# Editing a minibinder against PTS sugar transporter subunit IIA

The target is the bacterial PTS sugar transporter subunit IIA.

Target sequence: MSSSHASIDHEQSDTGHNDTASIDDILPIGHIVLGHSTTSKKRLLEDLAGMFAGEGIDLNARTIFSKLIERENLGSTGIGAGVALPHGRIDGLSTTLAIFMSLTEPLDFDAADKQPVNLVFALLVPEHATDVHLNLLAQLAGLFREPDLRAALTASSSAEEIHALLTGSSSKNTDDAS

Starting binder sequence: MSKKEKKKAIKILQKLFEEVSFDEFLWRAYYEYYPGDEEAKKKYLRLKKKRKAIFKVLMKLKKEVEEMD

Modelled complex:
């Protein structure tokens, strides 16, 4: 690989497939939770499961929680730099659901860099939507690699601002057009 | 290494650590969705080993800088 933006191994499906779901498609403003208080990774995953279940899908919170914790137990989804991407595959789900959450207190998440997490982007995807799910995870990893984005998300108290930052519609900073 | 040089190395390694950690996460997700893909498994495990090695060096350097303060 000659450059990071040409990291071909995890972006190959981008060029040859219609894995077109975007963050805007899956994250309505009502799914943005500011300043969530929680005490443990398990409690956070339980809270997320309850929020997903409240979205009118025909799945209960216990089932959703079991899929989130099952994935988390394979290895922490705390990927570093204060970010966690909890996710799970659910049989019987017809569309991908997402929740973004900022935490009032940074949470021990057994993250890759052993630093606490304050930014959470959770995904719940249909069992057999593998390419869509991988594409979404790649998009999220790409966004959260940017320190300026992480800082802006952490500093924001506006669900509208967070939504714009995450969906790429935040164009207030036109000076970055180098 | 001077303290200044160690701080510079820490910044470089921290950025590399984050890049490797994000790539490890993606390859782990890929391998879990395609468990018959042994090349994806090898890629994930190689990245995991690399991340752990970088972490060890980072923690050692951070400790050395703290002891110089």
């Amino acid at each position: 690989m000659s450059s990071s933006h040409a990291s071909i191994d995890h972006e190959q499906s981008d060029t040859g497939h219609n894995d077109t779901a975007s963050i805007d498609d899956i994250l309505p403003i009502g799914h943005i939770v500011l300043g969530h208080s929680t005490t443990s990774k398990k409690r956070l995953l339980e809270d997320l499961a309850g929020m997903f279940a409240g979205e009118g899908i025909d799945l209960n919170a216990r089932t959703i929680f079991s899929k989130l914790i099952e994935r988390e137990n394979l290895g922490s989804t705390g990927i570093g730099a204060g970010v966690a991407l909890p996710h799970g595959r659910i049989d019987g789900l017809s569309t991908t659901l997402a929740i973004f959450m900022s935490l009032t207190e940074p949470l021990d998440f057994d993250a890759a860099d052993k630093q606490p997490v304050n930014l959470v982007f959770a995904l719940l995807v249909p069992e057999h939507a593998t390419d869509v799910h991988l594409n979404l995870l790649a998009q999220l990893a790409g966004l959260f690699r940017e320190p300026d984005l992480r800082a802006a998300l952490t500093a924001s108290s506006s669900a509208e601002e967070i939504h714009a930052l995450l969906t790429g519609s935040s164009s207030k900073n036109t000076d970055d057009a180098s | 290494m001077s303290k200044k040089e160690k701080k510079k190395a820490i910044k470089i390694l921290q950025k590399l650590f984050e890049e490797v950690s994000f790539d490890e996460f993606l390859w782990r997700a890929y391998y879990e969705y395609y468990p018959g893909d042994e090349e994806a498994k090898k890629k994930y495990l190689r990245l995991k080993k690399k991340r752990k090695a970088i972490f060890k060096v980072l923690m050692k350097l951070k400790k050395e800088v703290e002891e110089m303060d």

All structures and outcomes here are computed predictions, and none has been measured experimentally.

## The first helix and the loop after it

Trial 1 is Tyr34Lys. The binder's loop tyrosine rests on target Thr130 and Leu134 and hydrogen-bonds to Asp131. Introducing Tyr34Lys gives no real shift in predicted binding, so the starting design remains the running best. Lysine keeps that packing and forms a salt bridge with target Asp131, while binder Tyr33 gains contact with target His87. One polar interaction seems to substitute for the other.

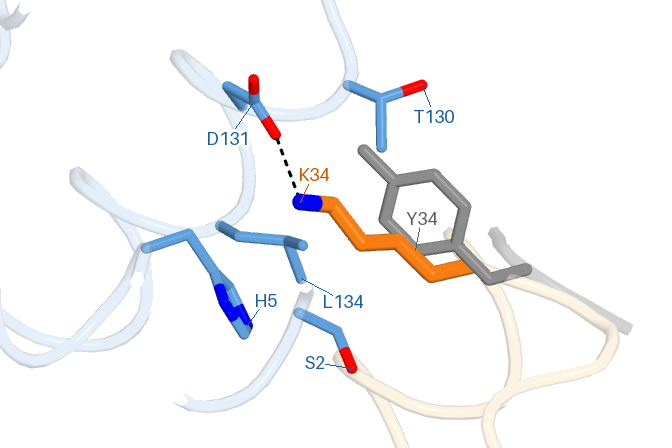
Tyr34Lys near target Thr130, Asp131 and Leu134, with the old side chain gray, the new one orange and target residues blue. Throughout, dashed lines are the polar contacts of just the one model drawn; the text goes by what most predictions agree on, which may be fewer bonds.

Trial 2 is Arg28Leu. The arginine hydrogen-bonds to the backbone of target Leu74 and touches Gly75, and it lies near the target's similarly charged Arg71. If tested, Arg28Leu should come out ahead of the running best, and it is carried forward. Leucine packs against target Arg71, although binder Tyr34 loses contact with target Leu134. Relief of charge repulsion probably outweighs the lost hydrogen bond.

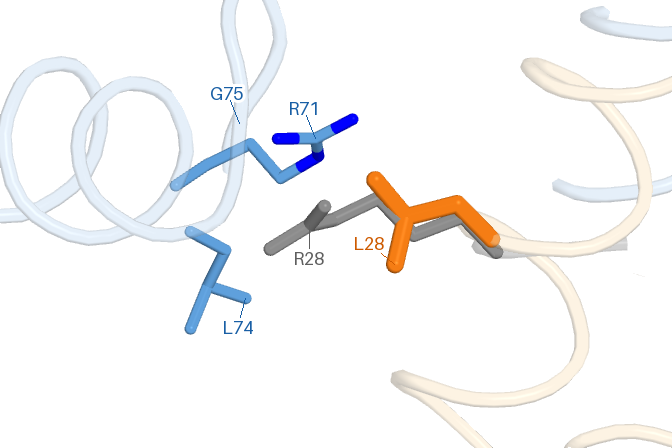
Arg28Leu beside target Arg71, Leu74 and Gly75.

Trial 3 is Glu18His + Phe25Arg. The glutamate forms a salt bridge with target Arg150, and the phenylalanine sits among target Thr77, Ile79, Leu85, His87 and Leu137. This binder is predicted to be a weaker hit than the running best and is dropped. The model cannot place it reliably. A charge in that largely hydrophobic patch is a plausible cause, but neither edit is isolated.

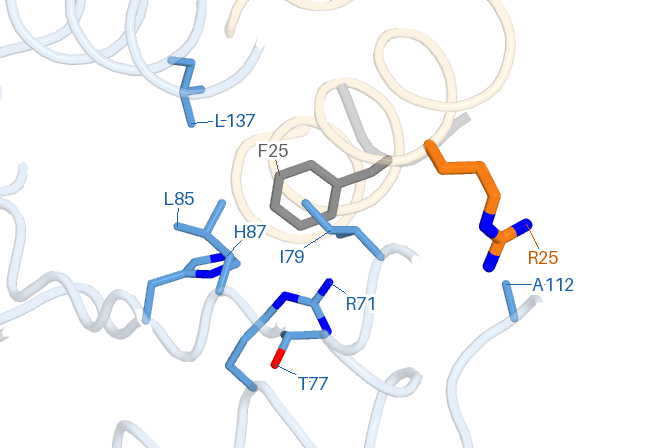
Phe25Arg among target Ile79, Leu85, His87 and Leu137.

Trial 4 is Phe17Tyr + Ser21Gln. The phenylalanine lies against target Ala112 and Asp113, while the serine grazes target Ile79 and Ala112. In the model, the pair renders the binder far less sticky toward the target and is discarded. The new contacts are uncertain. Both side chains grow near target Ala112, so crowding by either could be responsible.

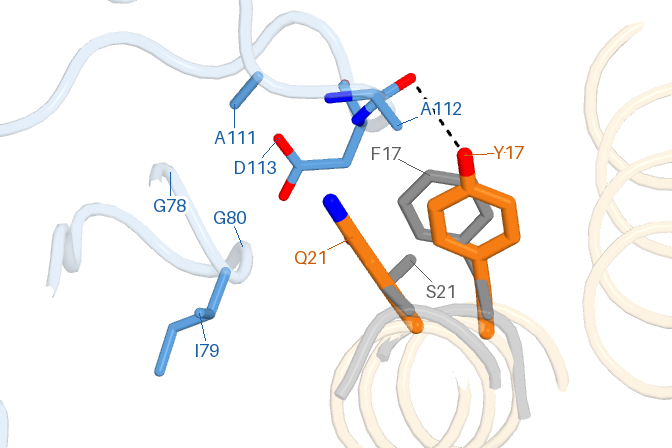
Phe17Tyr + Ser21Gln near target Ile79, Ala112 and Asp113.

Trial 5 is Leu26Trp, where the leucine touches target Leu137, Ala138 and Ala141. The edit is expected to be neutral for binding relative to the running best, so leucine stays. Tryptophan keeps target Ala138 and reaches Leu134, giving up Leu137 and Ala141. It appears to trade one set of hydrophobic contacts for another along the same target helix.

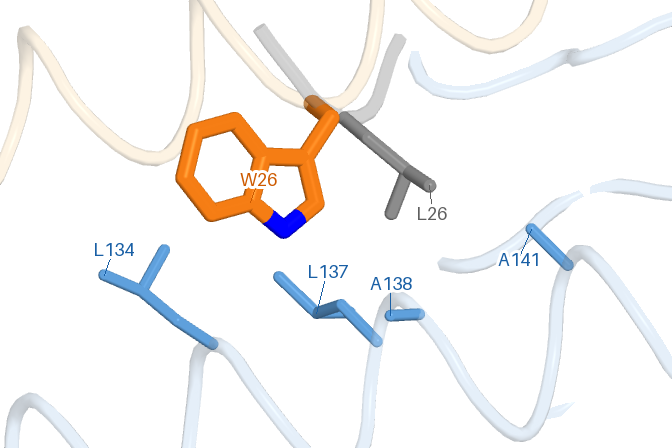
Leu26Trp against target Leu134, Leu137, Ala138 and Ala141.

Trial 6 is Phe25Asp + Tyr33Trp. The phenylalanine occupies the patch around target Leu85, and the tyrosine touches target Arg89, Thr130 and His133, hydrogen-bonding to the histidine. Introduce both and the result is a large decline in predicted binding, so neither is kept. No dependable arrangement emerges. Burying a short, charged aspartate in place of a ring is probably costly, though the tryptophan may contribute.

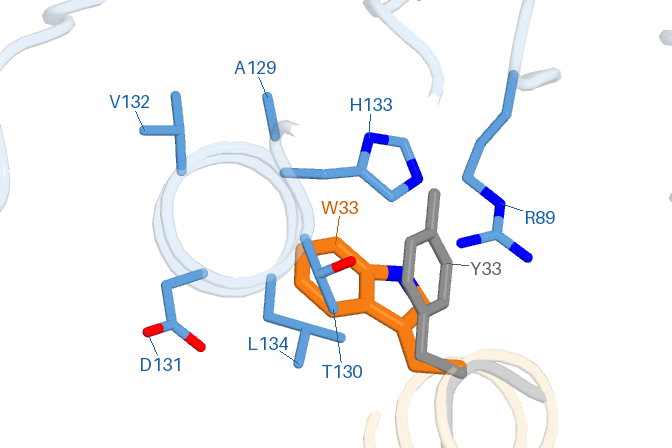
Tyr33Trp, laid onto the earlier design's pose, near target Arg89, Thr130 and His133.

Trial 7 is Ser21Gly, at the serine that brushes target Ile79 and Ala112. It is predicted to come out behind the running best, and serine stays. Glycine makes no lasting contact with the target. So little contact is lost that glycine's tendency to loosen a helix may be part of the reason.

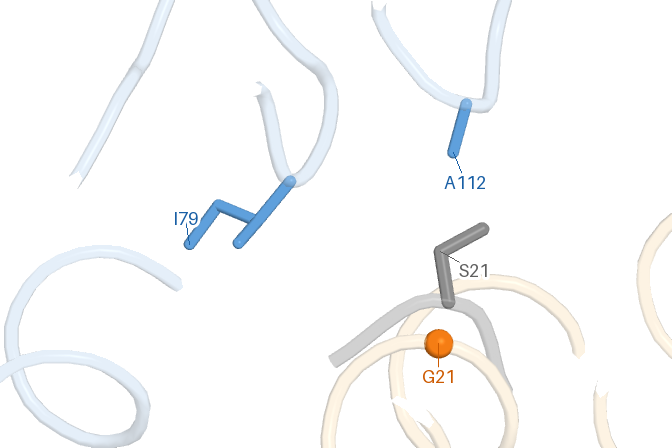
Ser21Gly near target Ile79 and Ala112.

## Both helices and the target loop around Ala112

Trial 8 is Glu32Asp + Tyr33Lys + Phe55Val. The glutamate forms a salt bridge with target Arg71 and touches Leu74. The tyrosine meets target Arg89, Thr130 and His133, and the phenylalanine, on the binder's second helix, lies on target Asp113 and Lys114. This binder is a weaker predicted hit than the running best and is set aside. Its placement is unresolved. Shorter side chains or a lysine near target Arg89 could hurt, but the effects cannot be separated.

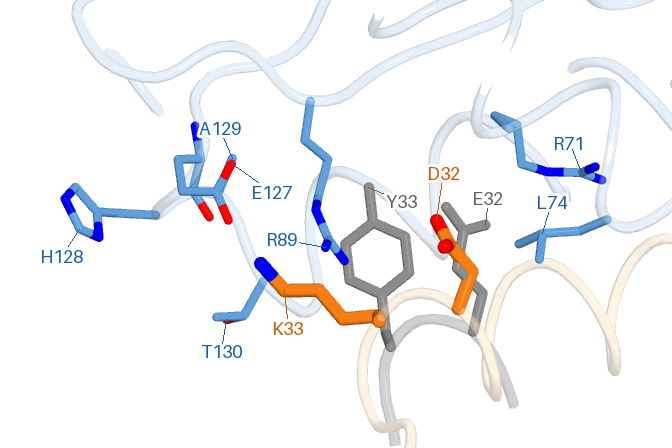
Glu32Asp + Tyr33Lys near target Arg71, Leu74, Arg89 and Thr130.

Trial 9 is Ala29Phe. The alanine only just reaches target Leu134 and Leu137. As modelled, the edit makes the binder less sticky and is not kept. There is no trustworthy structure to read contacts from, but a rigid ring may not fit this space.

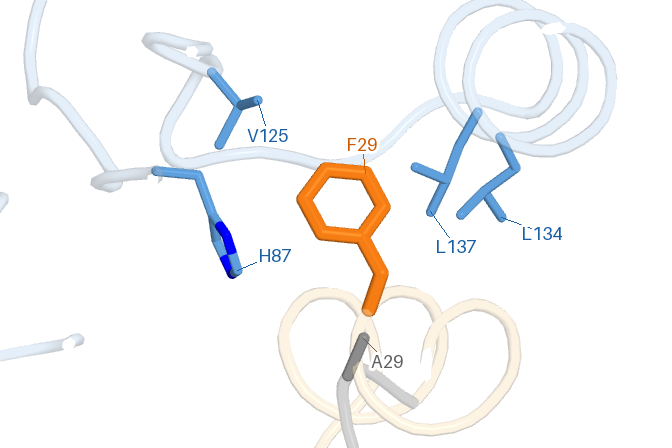
Ala29Phe near target His87, Val125, Leu134 and Leu137.

Trial 10 is Ser21Trp, again at the serine lightly touching target Ile79 and Ala112. The edit is expected to be detrimental to binding, and the running best stands. The model finds no convincing placement. Taken with the glycine result, this suggests that the position suits a small side chain better than a bulky one or none.

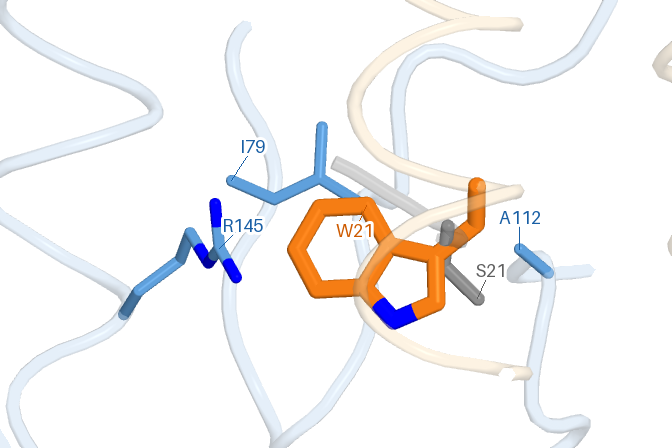
Ser21Trp near target Ile79, Ala112 and Arg145.

Trial 11 is Arg51Gln. The arginine rests on target Ala112 and hydrogen-bonds to its backbone. Introducing glutamine leaves computed binding about where it is, so arginine stays. Glutamine keeps the packing without the hydrogen bond. Binder Glu18 also loses its salt bridge to target Arg150, and binder Phe22 loses contact with target Ile79 and Phe144. The contacts do not explain why these losses cost so little.

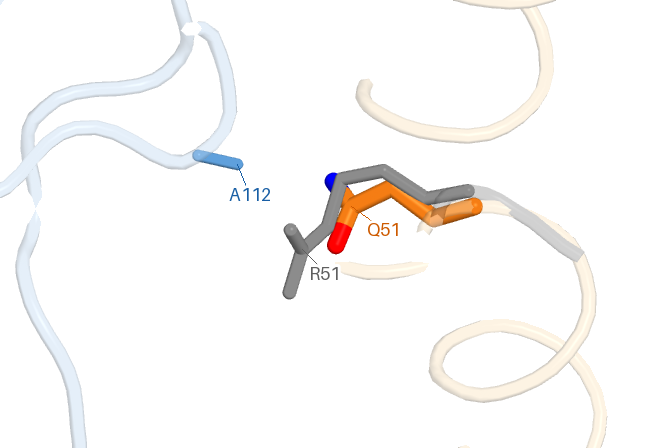
Arg51Gln beside target Ala112.

Trial 12 is Phe25Ala + Phe55His. The first ring fills the patch around target Ile79, Leu85 and Leu137, and the second covers target Asp113 and Lys114. If tested, the pair is expected to fall far behind the running best, and it is dropped. Its contacts cannot be assigned with confidence. Emptying the hydrophobic patch is a likely cause, consistent with the other losses of binder Phe25, though each comes with a second edit.

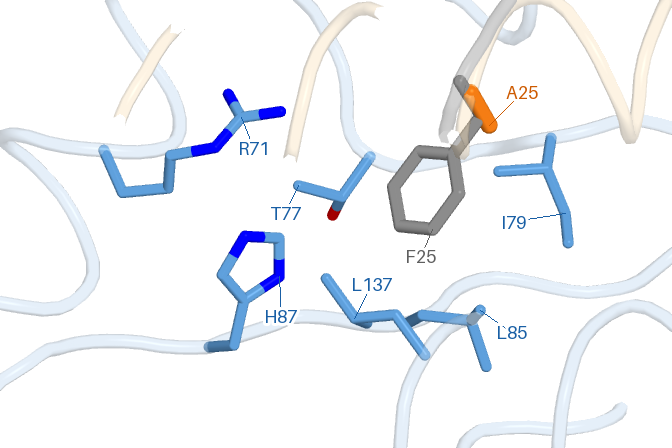
Phe25Ala among target Ile79, Leu85, His87 and Leu137.

Trial 13 is Met59Glu, at a second-helix methionine with no persistent target contact. The binder with this edit is a stronger predicted hit and becomes the running best. Glutamate also stays clear of the target, while the salt bridge from binder Glu18 to target Arg150 and the contact from binder Phe22 to target Phe144 disappear. These contacts do not account for the gain. An effect on the binder's overall charge or its helix is possible.

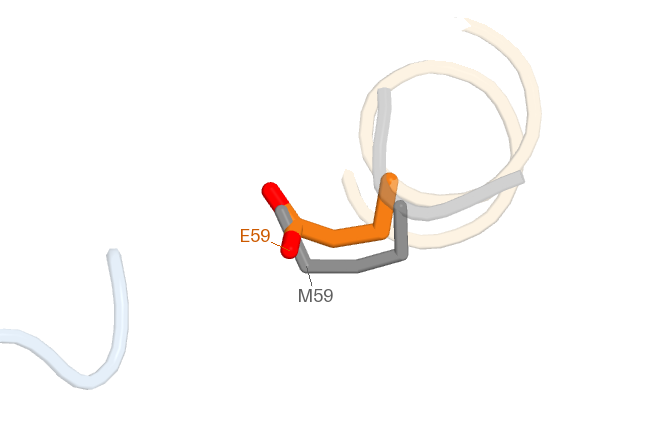
Met59Glu, with no target residue close enough to draw.

## Around target Arg71 and the interface edges

Trial 14 is Glu18Val + Leu28Phe + Phe55Leu. The glutamate now has no regular target partner, the leucine touches target Arg71, Leu74 and Gly75, and the phenylalanine lies on target Asp113 and Lys114. In the model, these edits render the binder far stickier, and all three are carried forward.

Binder Val18 grazes target Ala81, Arg145 and Arg150, binder Phe28 lies against target Arg71 and Leu74, and binder Leu55 keeps its predecessor's partners. Elsewhere, the backbone of binder Glu19 hydrogen-bonds to target Arg145, binder Ser21 hydrogen-bonds to the backbone of target Ile79, and binder Phe22 regains target Phe144. The first helix may be seated better, but no single edit can take the credit.

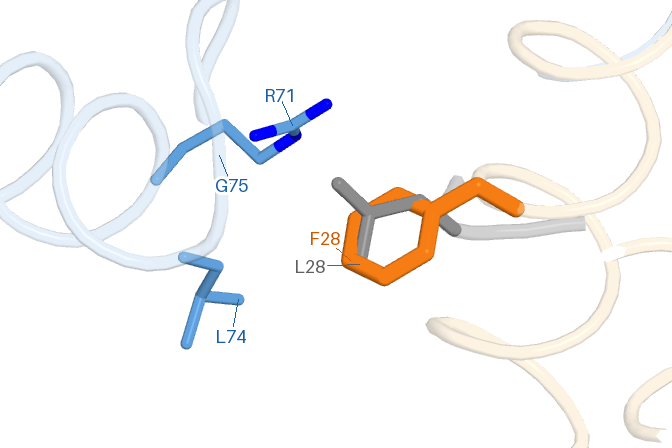
Leu28Phe beside target Arg71, Leu74 and Gly75.

Trial 15 is Ala29Glu + Tyr33Ile. The alanine skims target Leu134 and Leu137. The tyrosine touches target Arg89, Thr130, His133 and Leu134, with a hydrogen bond to the histidine. Introduce the pair and predicted binding improves, giving a new running best.

The new glutamate forms a salt bridge with target Arg71, hydrogen-bonds to His87 and packs against His87 and Leu137. Isoleucine retains target Thr130 and Leu134. Binder Glu32 gives up its own bridge to target Arg71, and binder Phe25 and Tyr34 lose target Thr77 and Thr130, respectively. A flexible acid may satisfy polar partners that phenylalanine at position 29 cannot, though the isoleucine's share is unknown.

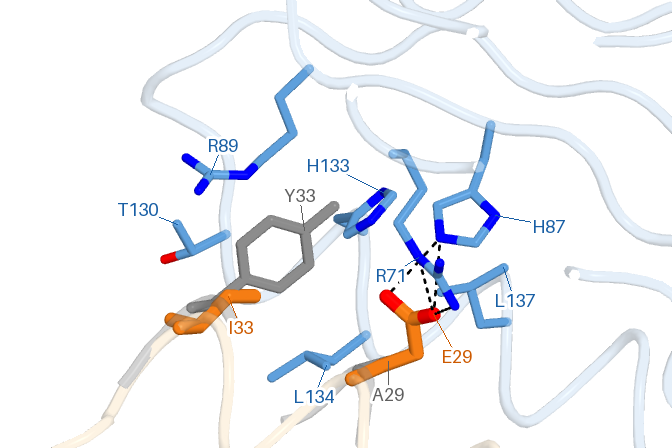
Ala29Glu + Tyr33Ile near target Arg71, His87, Thr130, Leu134 and Leu137.

Trial 16 is Phe28Arg + Glu29Ala, restoring two starting residues. The phenylalanine rests on target Arg71 and Leu74, and the glutamate engages target Arg71, His87 and Leu137. The pair is predicted to be strongly detrimental to binding and is rejected.

Arginine again hydrogen-bonds to the backbone of target Leu74 and sits near Arg71, while alanine scarcely reaches target Leu134 and Leu137. Binder Glu32 recovers its bridge to target Arg71 and binder Phe25 its contact with target Thr77, but binder Glu19 loses its backbone hydrogen bond to target Arg145. Renewed repulsion and the loss of the glutamate's interactions probably both matter.

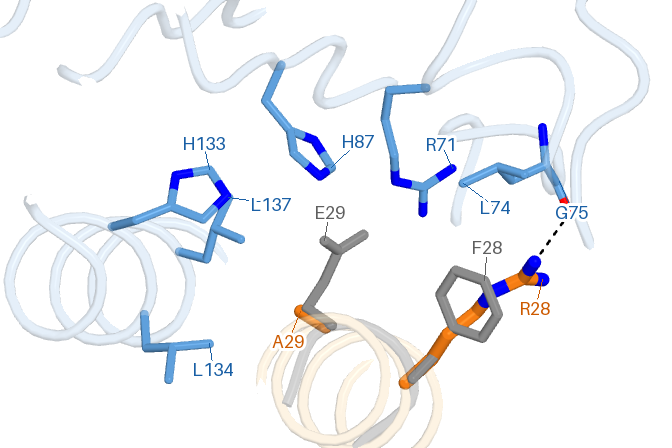
Phe28Arg + Glu29Ala near target Arg71, Leu74, His87 and Leu137.

## The whole interface

The best design comes from trial 15 and carries Glu18Val + Arg28Phe + Ala29Glu + Tyr33Ile + Phe55Leu + Met59Glu. It is predicted to bind far better than the start, with a confidently modelled interface.

Final binder sequence: MSKKEKKKAIKILQKLFVEVSFDEFLWFEYYEIYPGDEEAKKKYLRLKKKRKAILKVLEKLKKEVEEMD

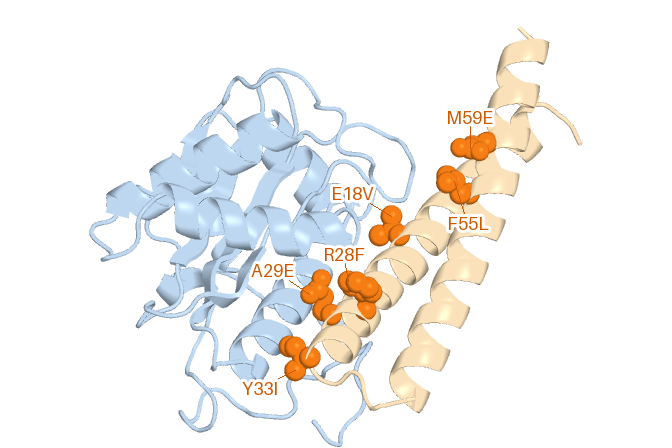
The final complex, with the target pale blue, the binder pale orange and side chains that differ from the start as orange spheres.

The predictions favor a hydrophobic center on the binder's first helix. Binder Phe22 meets target Ile79, Ala141, Phe144 and Arg145, binder Phe25 meets target Ile79, Leu85, His87 and Leu137, and binder Leu26 meets target Leu137, Ala138 and Ala141. Near target Arg71, they favor a nonpolar residue at binder position 28 and glutamate at 29, the latter accompanied by isoleucine at 33.

At the edges, binder Val18 touches target Arg145, which also forms salt bridges with binder Glu19 and Asp23. A small serine at binder position 21 bonds to the backbone of target Ile79, and binder Phe17, Arg51 and Leu55 cover the target loop from Ala112 to Lys114. Glutamate is favored at binder position 59 without direct contact, while positions 26, 34 and 51 each tolerate the one substitution tried.

The predictions argue against a positive charge at binder position 28, a bulky ring at 21 or 29, and glycine at 21. Replacing binder Phe25 with a charged or tiny side chain also looks unfavorable, although that evidence comes only from combined edits.